The target is Rex from Moorella, a redox-sensing transcriptional repressor, and the binder is a 94-residue minibinder.

Target sequence: MRWATIPFRIKIPRSTIERLPLYYRCLNLIEDHGVEEINSQVLGVRVGVDPSVIRKDLAWFGELGKRGVGYNVTYLKEAIGRILGLDKEWPMILVGAGKLGSALAEHNRKYGQHFHIVGVFDRDPEKVSRLVGGQQVSPMQAMPGVIKEHDVKLAILAVPAEEAQRVALEMVKCGIRGILSYAPITLSVPEGVMVYNADYNLDLQRLAYYISNDDKLIGDKG

Starting binder sequence: GEEEKERRKREIILVMFFEMNPLVFTNMNLTDQQEDNLAEDALDIYFDDSLTPDQKFERIYQEFRSFIEENADNPEELLAELDRIRKKYKKLMQ

The site on Rex draws on two stretches of its chain. Near the N-terminus, Arg2 lies in a helix, a loop carries Phe8, Arg9, Ile10, Lys11 and Pro13, and the next helix presents Arg14 and Ser15. Further along, another helix supplies Arg55, Lys56, Ala59 and Trp60, followed by a loop with Gly62, Glu63 and Arg67. The surface thus mixes hydrophobic side chains with many positive charges. Every structure and every effect on binding described here comes from computation rather than experiment.

Each candidate is compared with the reference, meaning the best design so far. At first this is the starting binder, which cannot be placed on Rex with confidence.

The first candidate carries p.Ala39Phe in binder helix 2 and ranks lower than the reference. The mutation replaces a methyl group with a bulky aromatic side chain that needs much more room. Neither version has a dependable position on the target, however, so no particular contact can be blamed. Ala39 stays.

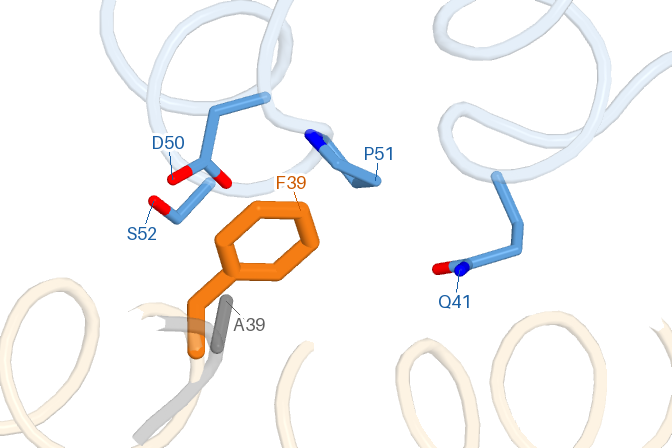
The p.Ala39Phe site, with the old binder laid onto the new pose, shows the old side chain in gray, the new one in orange and target Gln41, Asp50, Pro51 and Ser52 in blue. In every panel, a dashed line is a polar contact in that particular model; the text counts only contacts that most of the models share.

Further along helix 2, p.Phe47Asp is predicted to weaken binding. A negative charge might seem a natural match for so basic a site, but it comes at the price of a large hydrophobic ring. Losing that surface may be the problem, although both complexes are too uncertain to show it.

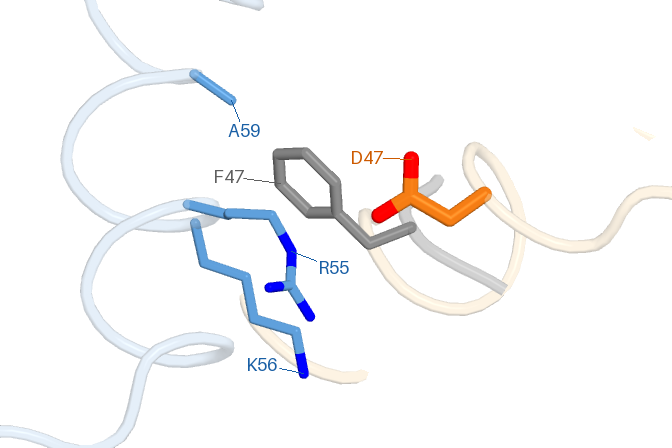
The mutation p.Phe47Asp is shown with target Arg55, Lys56 and Ala59.

In binder helix 1, p.Phe17Tyr also ranks lower. Tyrosine keeps the ring and adds a hydroxyl, which is generally costly to bury without a hydrogen-bond partner. With no reliable placement before or after, that explanation remains a guess.

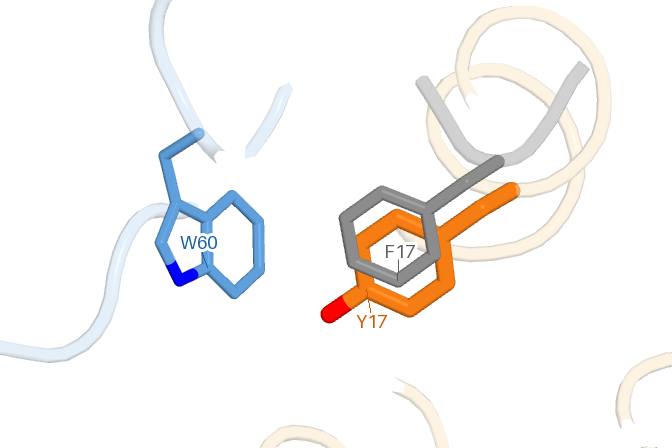
The mutation p.Phe17Tyr is shown with target Trp60.

The next candidate, p.Asn27Val in helix 1, ranks higher and becomes the reference. The binder now adopts a credible pose, yet Val27 makes no consistent contact with Rex. Exchanging a polar amide for a small hydrophobic side chain may therefore act indirectly, perhaps through the binder's own packing.

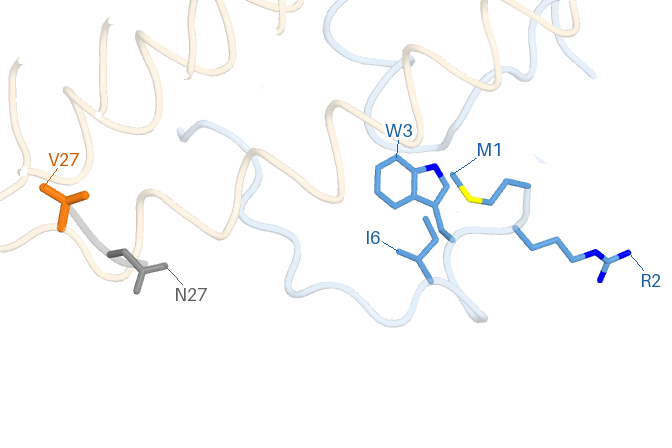
A close-up of p.Asn27Val includes target Met1, Arg2, Trp3 and Ile6.

With Val27 in place, p.Phe25Asp in helix 1 ranks far lower. In the reference, binder Phe25 rests against target Lys11, whose long hydrocarbon stem offers a surface for nonpolar packing. Aspartate could in principle pair with the lysine's charge, but the candidate no longer docks convincingly. A nearby positive residue does not guarantee that an acid will fit.

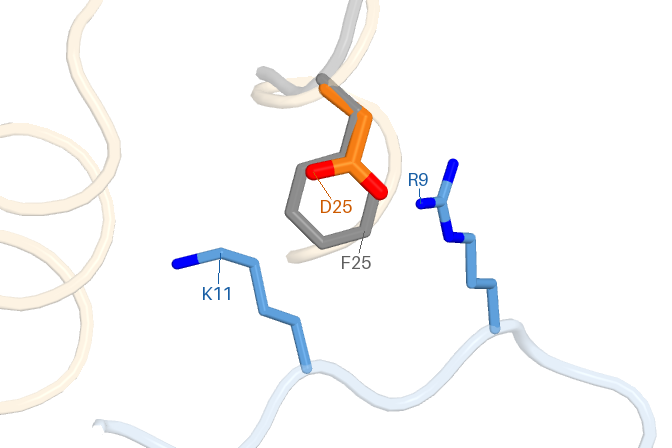
The p.Phe25Asp variant is laid onto the earlier design's pose, with target Arg9 and Lys11 drawn.

Predicted binding weakens with p.Glu19Gln, also in helix 1. Binder Glu19 lies against target Phe8, whereas the glutamine version has no trustworthy pose. The two side chains are nearly the same size, which suggests that the charge matters, although the contact with Phe8 does not explain why.

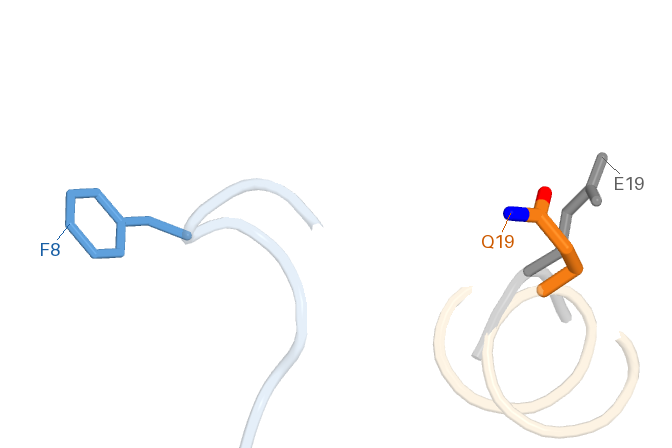
The mutation p.Glu19Gln appears with target Phe8.

The candidate with p.Leu43Ile in helix 2 ranks far lower. Binder Leu43 nestles against target Lys56 and Trp60, and with isoleucine the placement of the binder becomes uncertain. Both residues are hydrophobic and equal in size, but isoleucine branches closer to the backbone. That shape probably suits the packing, or the helix itself, less well.

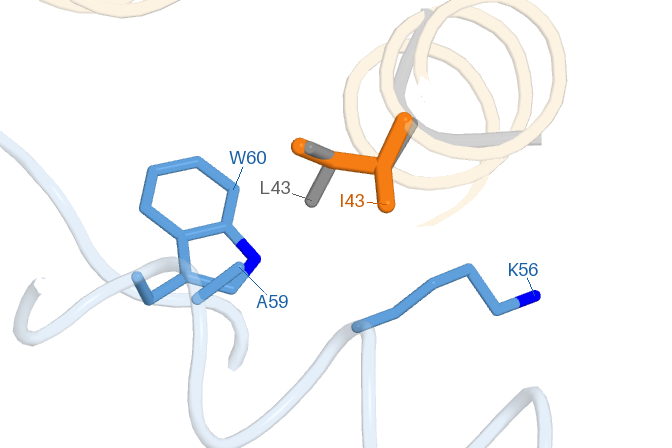
A close-up of p.Leu43Ile includes target Lys56, Ala59 and Trp60.

Next door, p.Asp44Glu is predicted to weaken binding. Binder Asp44 forms a salt bridge, a close pairing of opposite charges, with target Lys56. Glutamate keeps the charge but adds a methylene group, and the pose is no longer well defined. The pairing may depend on the shorter reach of aspartate.

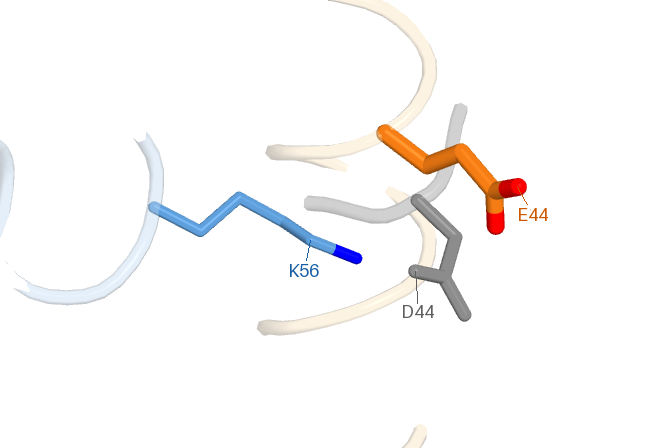
The mutation p.Asp44Glu is shown with target Lys56.

Back in helix 1, p.Glu19Arg ranks far lower. The reference's contact between binder Glu19 and target Phe8 again gives way to an unreliable complex. Removing the negative charge here is unfavorable and reversing it is more so, a pattern consistent with a general attraction between this glutamate and the basic site.

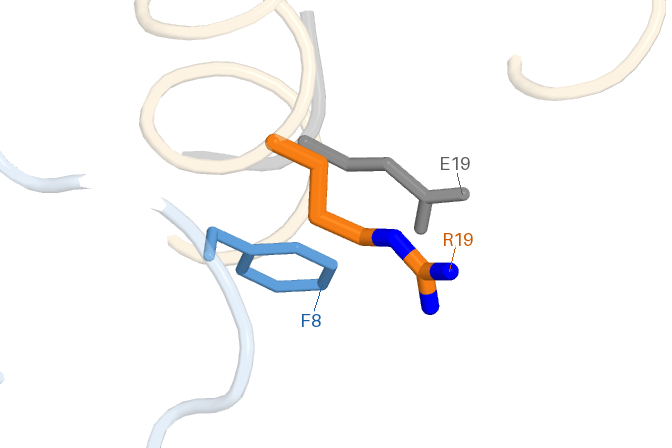
The p.Glu19Arg variant is laid onto the earlier design's pose, with target Phe8 drawn.

The helix 1 mutation p.Phe18His is predicted to strengthen binding and joins Val27 in the reference. Binder Phe18 contacts target Phe8, Ile10 and Trp60, while the smaller, more polar histidine keeps only Ile10 and Trp60. The pose also shifts. Binder Arg7 now lies along target Glu63 and hydrogen-bonds to the backbone of Glu63 and Gly65. Meanwhile, binder Asp36 leaves target Pro13, and binder Ala39 and Leu43 leave target Trp60. The benefit may come from this rearrangement more than from histidine's own contacts.

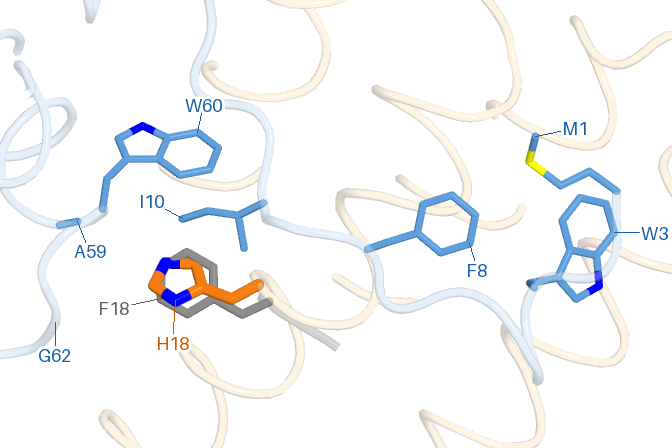
A close-up of p.Phe18His includes target Phe8, Ile10, Ala59 and Trp60.

The next candidate combines p.Val15Glu, p.Pro22Tyr and p.Phe25Thr in helix 1 with p.Glu40Asp in helix 2, and it ranks higher. All four are carried forward. Where binder Pro22 sits against target Phe8, Tyr22 both packs against and hydrogen-bonds to target Arg9. Binder Glu15 grazes target Phe8, whereas Val15 has no lasting contact. Binder Thr25 only brushes target Lys11, and the salt bridge from position 40 to target Lys56 dwindles to a light touch.

Elsewhere, binder His18 gains contact with target Phe8, and binder Asn21 and Ala39 with target Trp60. Asn21 stops packing against target Ile10 and Lys11, and binder Arg7 loses its bond to target Gly65. Tyr22 is a tempting explanation, since it adds interactions and replaces a proline, which often strains a helix. Still, this comparison cannot apportion credit among the four mutations.

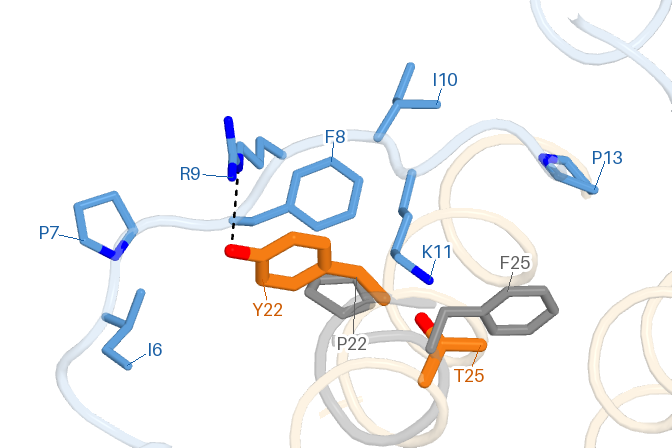
The mutations p.Pro22Tyr and p.Phe25Thr are shown with target residues including Phe8, Arg9, Ile10 and Lys11.

Against this new reference, p.Asp36Tyr in helix 2 ranks lower. Binder Asp36 hydrogen-bonds to target Ser15, while tyrosine makes only glancing contact with target Ser15 and Arg19. A compact carboxylate is a good partner for serine, and the larger ring apparently offers too little in exchange.

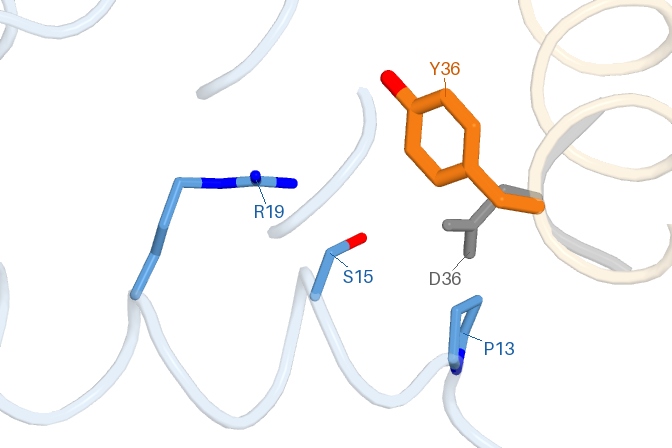
The mutation p.Asp36Tyr appears with target Pro13, Ser15 and Arg19.

In helix 1, p.Arg7Phe leaves predicted binding essentially unchanged, so Arg7 stays. Arginine's hydrogen bond to the backbone of target Glu63 is traded for ring packing against target Arg2 and Glu63, while binder His18 and Glu19 lose contact with target Phe8. The gains and losses seem to cancel.

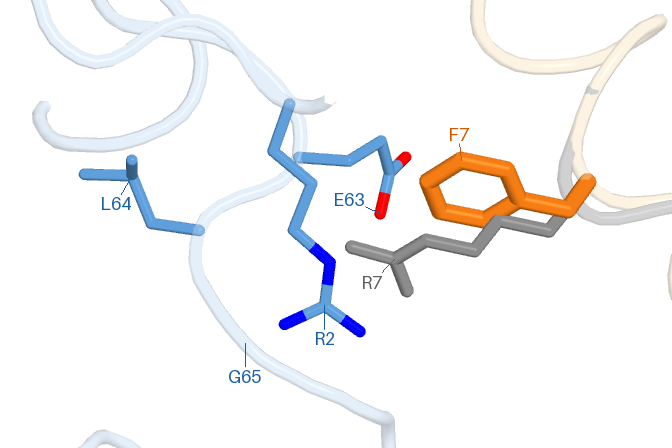
A close-up of p.Arg7Phe includes target Arg2, Glu63, Leu64 and Gly65.

The mutation p.Tyr22Gln in helix 1 is predicted to weaken binding greatly. Tyrosine's packing and hydrogen bond with target Arg9 disappear, and glutamine finds no stable partner on Rex. Also lost are the contacts of binder His18, Asn21 and Asp36 with target Ile10, Trp60 and Ser15, respectively. New contacts from binder Arg7 to target Gly65 and from binder Glu35 to target Lys11 do not compensate. Glutamine can form hydrogen bonds too, so the ring's breadth and reach are probably what matter.

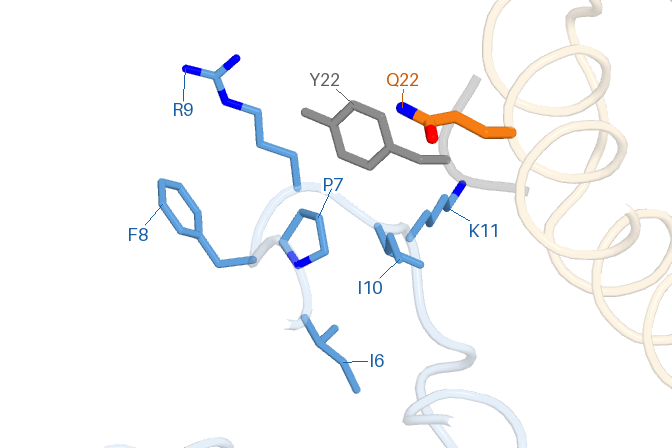
The mutation p.Tyr22Gln is shown with the target stretch from Ile6 to Lys11.

Restoring the original helix 1 residue with p.His18Phe ranks higher, and this candidate becomes the reference. Binder His18 by now contacts target Phe8, Ile10 and Trp60 and hydrogen-bonds to the backbone of Ala59. Phenylalanine gives up that bond and the Phe8 contact, settling against the hydrophobic group of Ile10, Ala59 and Trp60. Binder Glu19 also loses touch with target Phe8. The opposite exchange ranks higher in the earlier background, so the preference at position 18 appears to depend on the four intervening mutations.

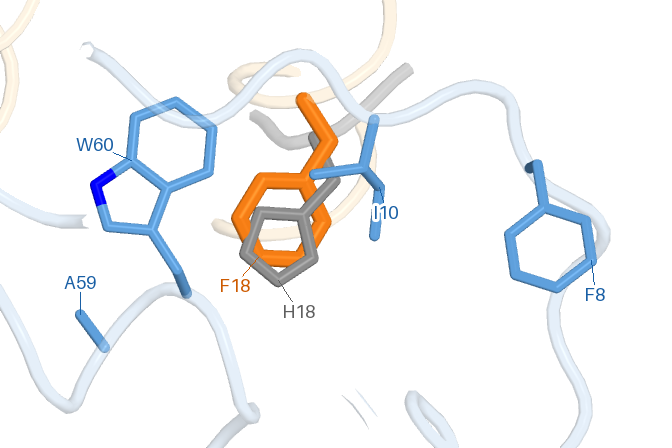
A close-up of p.His18Phe includes target Phe8, Ile10, Ala59 and Trp60.

With p.Asp36Leu in helix 2, the candidate ranks lower. Leucine's side chain cannot replace the hydrogen bond to target Ser15 and merely skims that residue. Binder Asn21 also loses its bond to the backbone of target Lys11 and its contact with target Trp60, and binder Asp32 no longer packs against target Arg14. Together with the tyrosine result, this suggests that position 36 suits a small, polar hydrogen-bond acceptor.

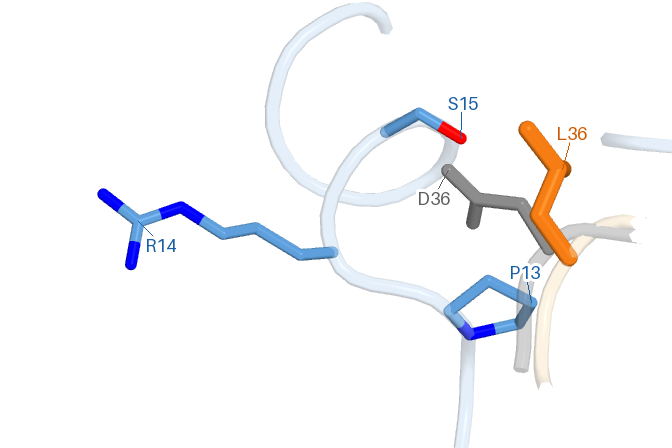
The mutation p.Asp36Leu appears with target Pro13, Arg14 and Ser15.

The best design overall carries p.Val15Glu, p.Pro22Tyr, p.Phe25Thr, p.Asn27Val and p.Glu40Asp, with phenylalanine back at position 18. It ranks far higher than the start, and its interface is predicted with confidence.

Final binder sequence: GEEEKERRKREIILEMFFEMNYLVTTVMNLTDQQEDNLADDALDIYFDDSLTPDQKFERIYQEFRSFIEENADNPEELLAELDRIRKKYKKLMQ

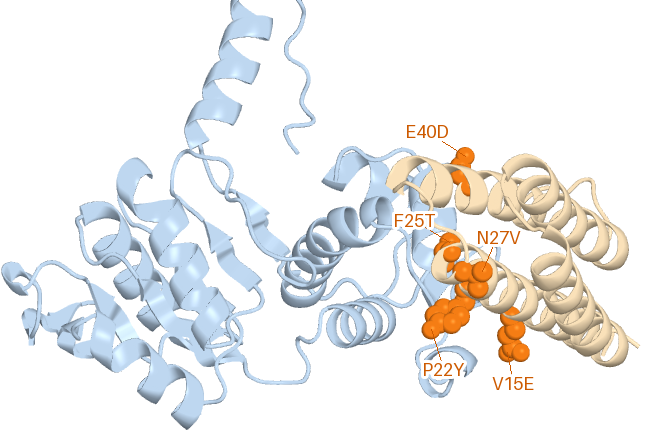
The whole final complex shows the target in pale blue, the binder in pale orange and the side chains that differ from the start as orange spheres.

The predictions favor a binder with a hydrophobic center and a largely acidic rim. On helix 1, Phe17 and Phe18 cover target Trp60, with Phe18 also reaching Ile10 and Ala59, while binder Tyr22 lays its ring against target Arg9 and Ile10. Binder Asn21 touches target Trp60 and hydrogen-bonds to the backbone of Lys11. On helix 2, Leu43 meets target Lys56, and binder Phe47 spans target Arg55, Lys56 and Ala59.

At the rim, binder Asp32 pairs with target Arg14, binder Glu35 with target Lys11, and binder Asp40 and Asp44 with target Lys56 in the final model. Binder Asp36 hydrogen-bonds to target Ser15. The target's acidic Glu63 calls for the opposite chemistry, receiving a salt bridge from binder Arg10 and hydrogen bonds from Arg7 and Tyr46. Several of these positions are never varied, so their roles rest on the modelled structure alone.

Among the binder residues compared, the predictions favor tyrosine at 22, valine at 27 and, in the final background, phenylalanine at 18, while position 7 accepts arginine or phenylalanine. They disfavor glutamine at 22 and larger, more hydrophobic side chains at 36. In earlier backgrounds they also disfavor aspartate at 25 or 47, phenylalanine at 39, and removing or reversing the charge at 19. Even conservative exchanges at 17, 43 and 44 rank lower, which suggests that this site asks for a particular side-chain shape as well as matching chemistry.